The nanobody covered a patch of PhnG, a protein of the phosphonate C-P lyase system, where strands met a loop and the start of a helix. The patch combined nonpolar side chains with acidic glutamates.

Target sequence: MNREERFELITISEGAKICTLAEEIMKNTEVRVVKEQIGMIMARTKESVEGIVFNLGEVLVTEAEVEIKNKLGYAMVLGMEPEKARAGAILDAAVEANHPLKNKILETLEEERKKAEERKRKLWGMVKQTRVAFEVMR

Starting nanobody: QLQLVESGGGLVQAGGSLRLSCTASGSFGDAGWFRQGPGKEREFVAYINGSGTYKYYADSVKGRFTISRDNAKNTLYLQMNSLKSEDTAVYYCAARKGPSSPGVHVWGKGTRVTVSS

Modelled complex:
Amino acid sequence: MNREERFELITISEGAKICTLAEEIMKNTEVRVVKEQIGMIMARTKESVEGIVFNLGEVLVTEAEVEIKNKLGYAMVLGMEPEKARAGAILDAAVEANHPLKNKILETLEEERKKAEERKRKLWGMVKQTRVAFEVMR
Amino acid sequence: QLQLVESGGGLVQAGGSLRLSCTASGSFGDAGWFRQGPGKEREFVAYINGSGTYKYYADSVKGRFTISRDNAKNTLYLQMNSLKSEDTAVYYCAARKGPSSPGVHVWGKGTRVTVSS
Repeated sequence: MNREERFELITISEGAKICTLAEEIMKNTEVRVVKEQIGMIMARTKESVEGIVFNLGEVLVTEAEVEIKNKLGYAMVLGMEPEKARAGAILDAAVEANHPLKNKILETLEEERKKAEERKRKLWGMVKQTRVAFEVMR
Repeated sequence: QLQLVESGGGLVQAGGSLRLSCTASGSFGDAGWFRQGPGKEREFVAYINGSGTYKYYADSVKGRFTISRDNAKNTLYLQMNSLKSEDTAVYYCAARKGPSSPGVHVWGKGTRVTVSS
């Protein structure tokens, strides 16, 4: 699992799982919060026959950056999720710092990958039933 | 469907105080305040979780603003003290419809705050 995959998996993971692991790390580990911010980005779709970009609206995001043993960790998650973002940054920093729980973090994220892939397959089947409505919005 | 209505905005002199309210049509999860100043993009002000045990503030308002909630009244508050001209903005509340609705927040229509020097 490379670092980019780790960022993506933290984003799609359930917040409760992410927060529980981060709490376990914090029991014996000093964590310095470097940055926390809730902001907005414009969500857009690309790609149509005419190259039309559709604005889906402003989307809330939360980012956090922390430090463990001189290693920076970072997370950005959808919504107003300061607890999940801080927790995700802690997991990222812990992996970078070779924390004793590194393997547990990576194993948990692999489990979340499997769940996300199953959800995507199930959702895709349901979206095909509603394809006509989405094509009108393109 | 959750609806949010802000109130309490108005004209106030620099150094003054205001308390904003956001009344929801029902119970809501975590929530926050945002603001949009003249010619600026909307920016985060303050966050509170559903139980009110965790609060988080933008650096520009720390120590001056306090977010709170009264879950029995389905109401979110922003106490604004030591107001500055740069606090002039339309203030919006946003709240998660239910405790398990990730990524989906409902917005109020906003209330205008003008801080005169």

At the outset, binder residues F34, F44, Y47, H105 and W107 lay against a nonpolar surface formed by target I38, M40, L60, M80 and P82. Binder R96 formed a salt bridge with target E81, and binder Y54 rested on target P82 and E83. Numbering runs sequentially along each chain and follows no antibody scheme. None of these nanobodies was made or assayed, so all structures and outcomes are predictions. Each mutant was built from, and compared with, the best design so far, called the parent.

Our model estimated that the binder changes D30F and Y54L together diminished binding. In the parent, D30 had only grazed target M80, while Y54 covered target P82 and E83. The mutant could not be placed reliably on the target, leaving no new contacts to explain the loss.

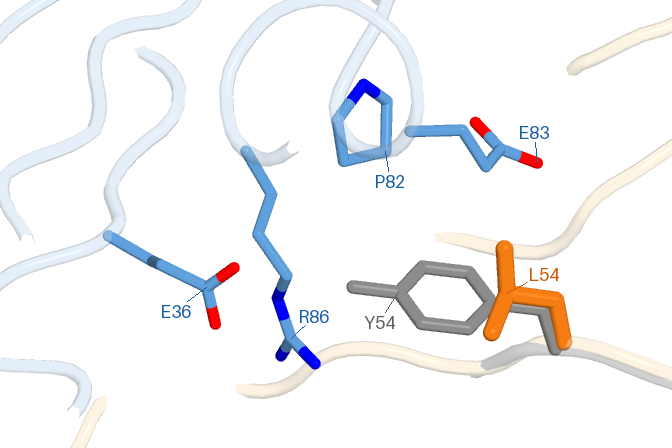
Y54L is shown with the old side chain in gray, the new one in orange, and target E36, P82, E83 and R86 in blue. The close-ups each come from a single predicted structure, whose polar contacts are dashed; the text counts only contacts that most of the models share.

Y54N with H105Y amounted to a predicted upgrade, and this mutant became the parent. N54 traded ring packing for a hydrogen bond to target E83. Y105 kept the histidine's contacts with target L60 and M80, reached G79, and hydrogen-bonded to the M80 backbone. Tyrosine plausibly suited this spot by offering both a ring and a hydroxyl.

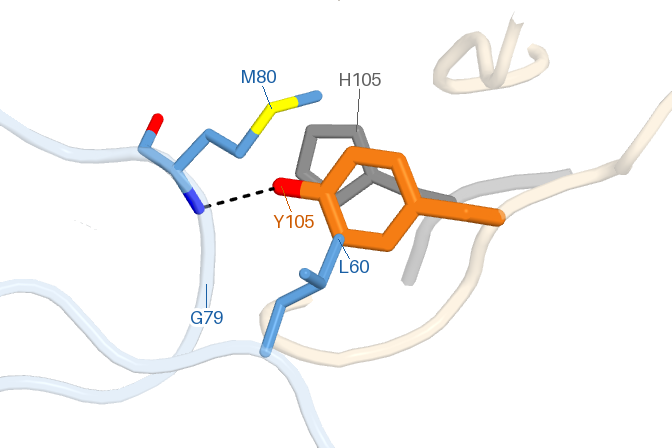
H105Y is shown with target L60, G79 and M80.

The mutant carrying A31L and N54L was predicted to bind less avidly than the parent. L31 only brushed target M80, as alanine had. L54 touched target E83 but lost the hydrogen bond, and a nonpolar side chain was probably a poor partner for that carboxylate.

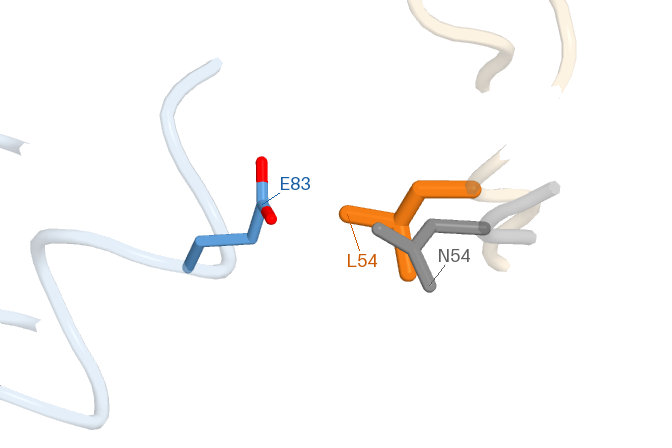
N54L is shown beside target E83.

With R96V and Y105I, the modelled interaction was severely undermined. V96 lost the salt bridge to target E81, and I105 retained only the contact with target L60. Both hydrogen bonds to the target M80 backbone disappeared, since neither new side chain had a polar group to supply them.

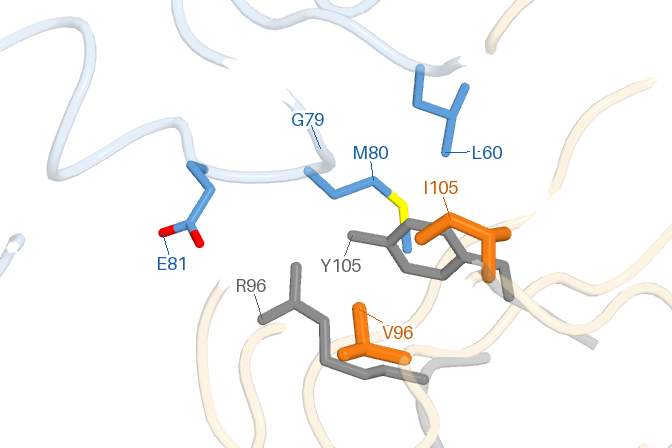
Y105I and R96V are shown with target L60, G79, M80 and E81.

What Y47L and R96V produced was far weaker predicted binding. No dependable complex emerged, but the changes removed a ring that had spanned target I38, M80 and P82, along with the charge that had paired with E81. Either loss could have mattered.

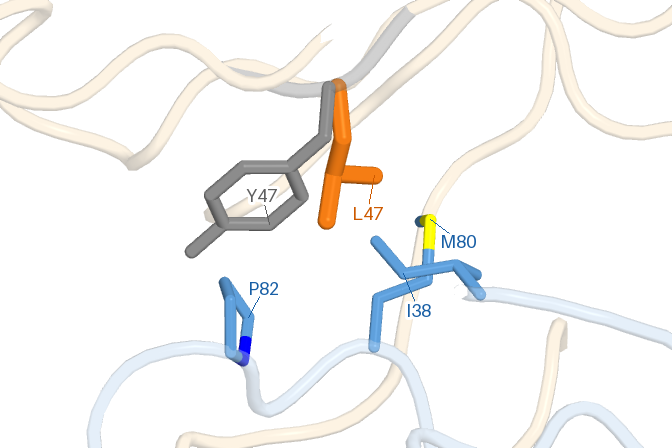
Y47L is overlaid on the parent's pose near target I38, M80 and P82.

Our model estimated that N54Y with V104I left binding about the same, so the parent was kept. Y54 exchanged the hydrogen bond to target E83 for packing on P82 and E83, while binder position 104 made no lasting contact either way. Tyrosine and asparagine thus seemed comparable at 54, suggesting that H105Y had driven the earlier gain.

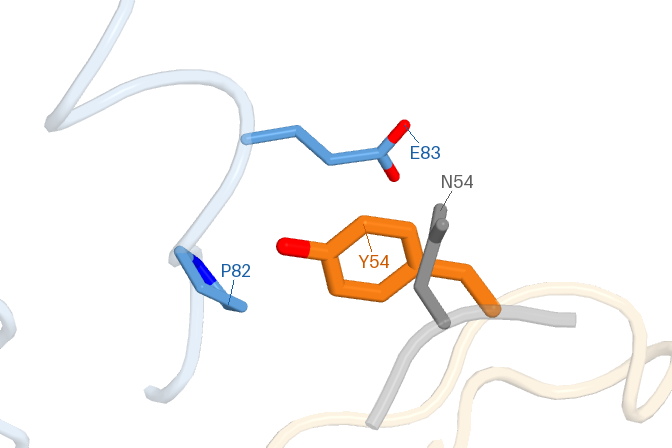
N54Y is shown with target P82 and E83.

Y56K, A94Y and S100Y added up to a steep downgrade in predicted binding. In the parent, Y56 had leaned on target P82, A94 had skimmed target M80, and S100 had no stable contact. The mutant's placement was uncertain, so the cost of losing one ring could not be separated from that of adding two others.

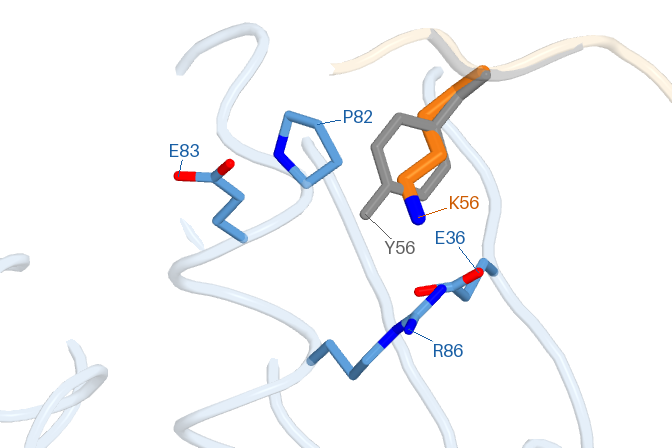
Y56K is overlaid on the parent's pose with target E36, P82, E83 and R86.

The R96W and G103L mutant was expected to bind far less avidly than the parent. Its geometry on the target remained unresolved. Tryptophan could not reproduce arginine's salt bridge to target E81, however, and leucine added bulk where glycine had lightly touched target G79.

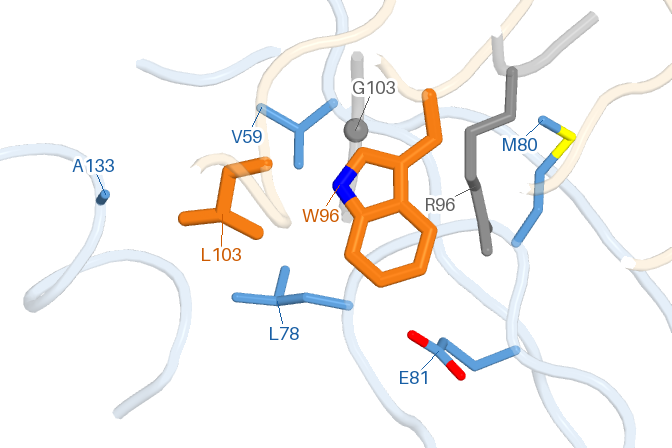
R96W and G103L are shown with target V59, L78, M80 and E81.

Through Y47A and R96G, the computed interaction was badly undermined. A47 kept target M80 but lost I38 and P82, and G96 gave up both of arginine's polar links. A new backbone hydrogen bond between binder G103 and target L60 evidently could not compensate.

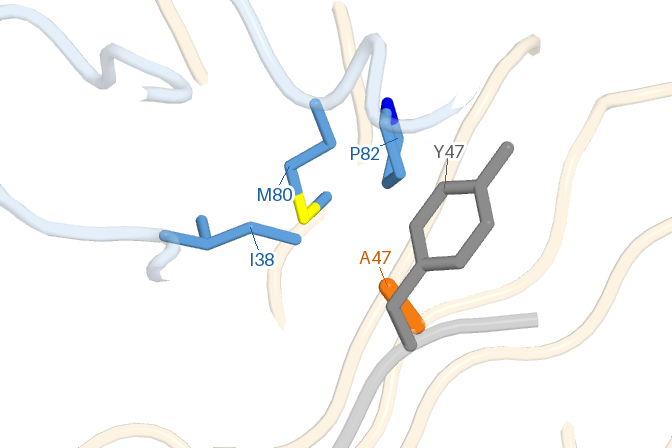
Y47A is shown with target I38, M80 and P82.

What N54Y, R96K and G103Q produced was tighter predicted binding, and all three were carried forward. Y54 again covered target P82 and E83. K96 lost the hydrogen bond to the target M80 backbone but preserved the E81 salt bridge, suggesting that positive charge was the essential feature there. Q103 reached beyond glycine to lie against target L78 and G79 and hydrogen-bond to E81. It was a plausible source of the gain, though it was never tried alone.

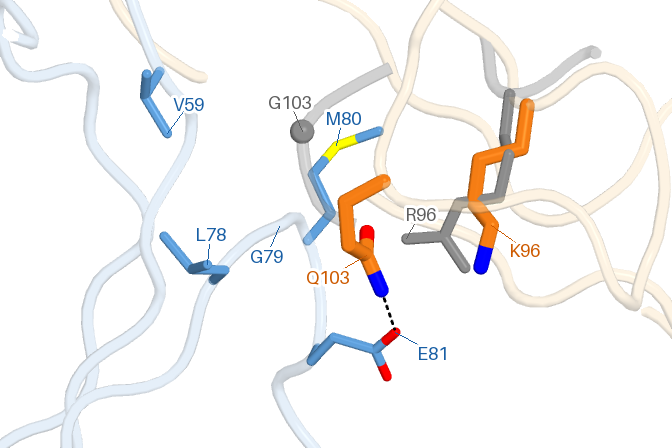
G103Q and R96K are shown with target L78, G79, M80 and E81.

Our model estimated that N49Y, A94L and Q103L diminished binding. Two glancing contacts grew fuller, as Y49 hydrogen-bonded to target E83 and L94 met target L60 and M80. But L103 kept only target L78, losing G79 and the E81 hydrogen bond. Binder F34 also left target M80, and binder Y54 left target E83. The losses apparently outweighed the additions.

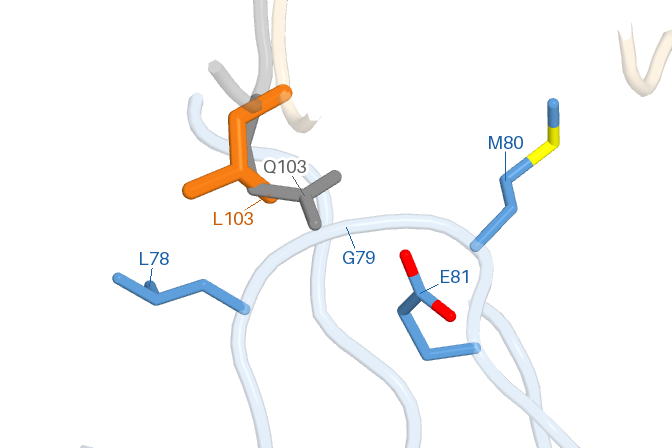
Q103L is shown with target L78, G79, M80 and E81.

D30F with Y105V was a major downgrade in the predictions, and the mutant had no trustworthy placement. Phenylalanine removed a negative charge that had sat close to target E81, which might have been helpful. Valine, though, lacked the ring and hydroxyl with which Y105 had engaged target L60, G79 and M80.

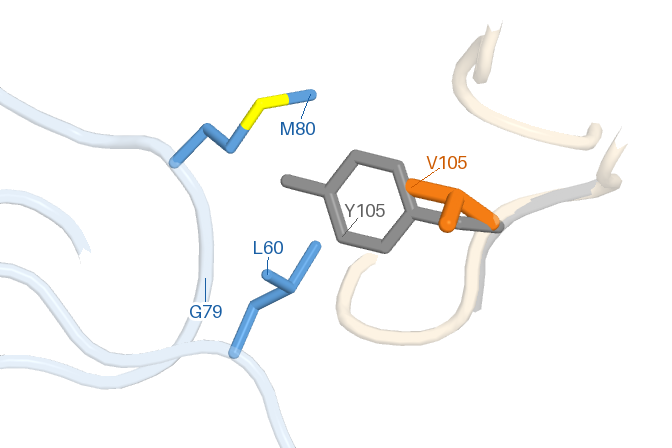
Y105V is overlaid on the parent's pose beside target L60, G79 and M80.

The mutant combining Y47F, N49S and Y105W was predicted to bind much less avidly than the parent. F47 lost target I38, and S49 lost a faint contact with target E83. W105 covered the same residues as tyrosine but made no hydrogen bond to the target M80 backbone, hinting that a ring alone was insufficient.

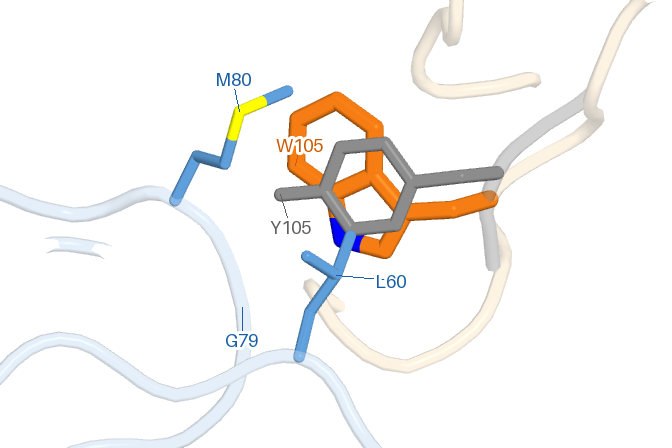
Y105W is shown with target L60, G79 and M80.

Due to A31L and Q103V, the modelled interaction was undermined. L31 again merely grazed target M80, and binder Y47 slipped off target I38. V103, like leucine before it, held target L78 but lost G79 and E81, supporting a role for glutamine's length and amide.

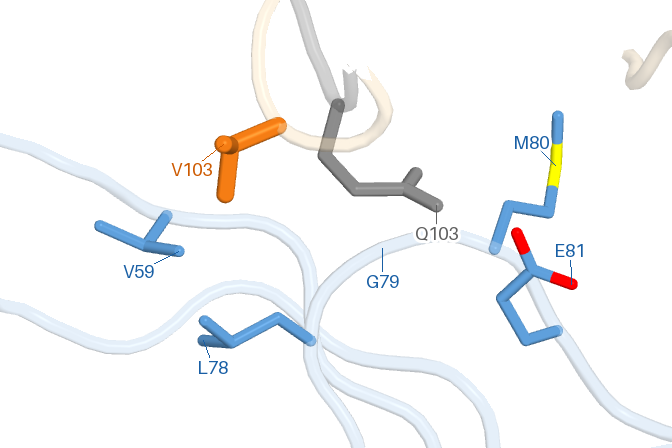
Q103V is shown with target L78, G79, M80 and E81.

What G29A and D30N produced was tighter computed binding, making this mutant the parent. Binder position 29 had no persistent target contact before or after. At 30, a neutral amide of similar size replaced the negative charge near target E81 and hydrogen-bonded to the M80 backbone. Repulsion probably gave way to attraction, although an indirect contribution from A29 could not be excluded.

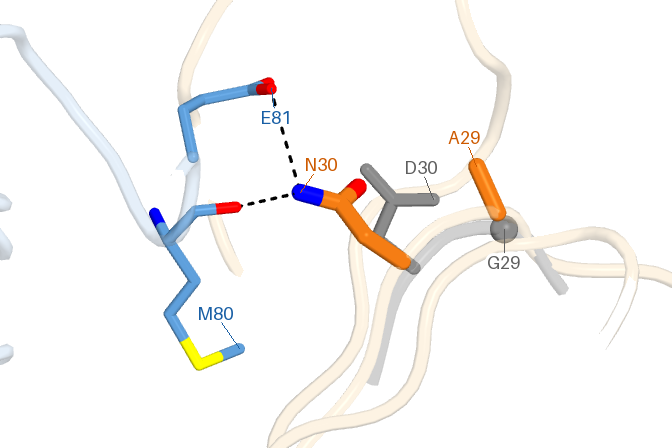
D30N and G29A are shown with target M80 and E81.

Y47T with Y56F was neutral for predicted binding, and the parent stayed. T47, although smaller, maintained tyrosine's contacts with target I38, M80 and P82. F56 lost a hydrogen bond to the target E36 backbone but still lay against E36 and I38 and added P82, perhaps an even trade.

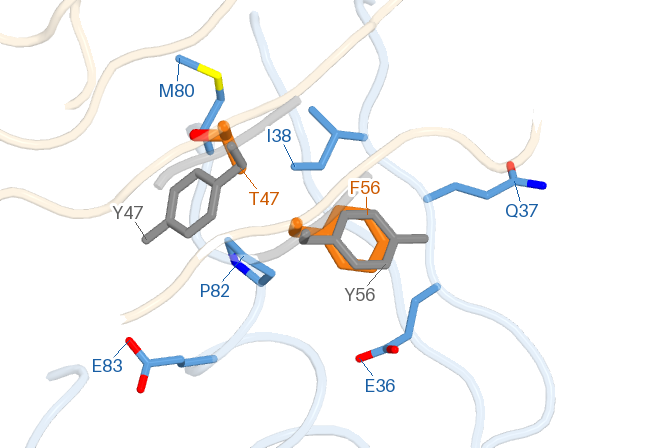
Y56F and Y47T are shown with target E36, I38, M80 and P82.

The best design overall carried G29A, D30N, R96K, G103Q and H105Y, with position 54 back at its original tyrosine. It was predicted to bind far better than the starting nanobody, with moderate confidence in the modelled interface.

Final nanobody: QLQLVESGGGLVQAGGSLRLSCTASGSFANAGWFRQGPGKEREFVAYINGSGTYKYYADSVKGRFTISRDNAKNTLYLQMNSLKSEDTAVYYCAAKKGPSSPQVYVWGKGTRVTVSS

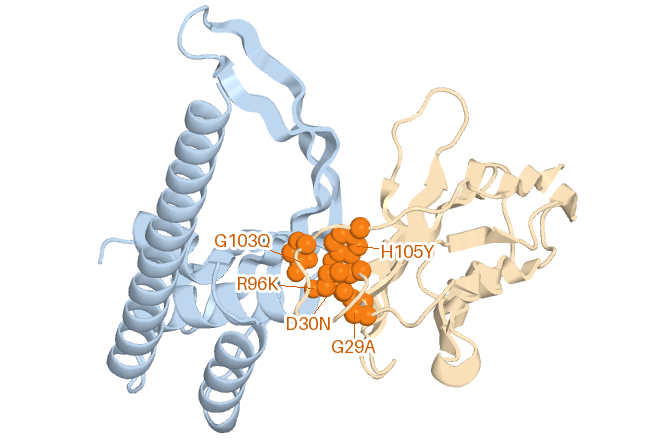
The final complex is shown with the target in pale blue, the binder in pale orange, and side chains that differ from the start as orange spheres.

Against this target, the predictions favored a binder that covered the nonpolar patch and offered polar partners to the target loop from G79 to E81. On the binder, that meant a positive charge at 96, glutamine at 103, tyrosine at 105 and a neutral amide at 30. Binder F34, F44 and W107 supplied packing but were never varied. Tyrosine or threonine at 47 could span target I38, M80 and P82, while binder position 54 accepted tyrosine or asparagine, and 56 accepted tyrosine or phenylalanine.

The predictions disfavored uncharged residues at 96, aliphatic side chains at 103 or 105, leucine at 54, and an acid near target E81. Because every mutant combined changes, these preferences remain inferences, but added nonpolar bulk repeatedly failed to make up for a lost polar contact with the target loop.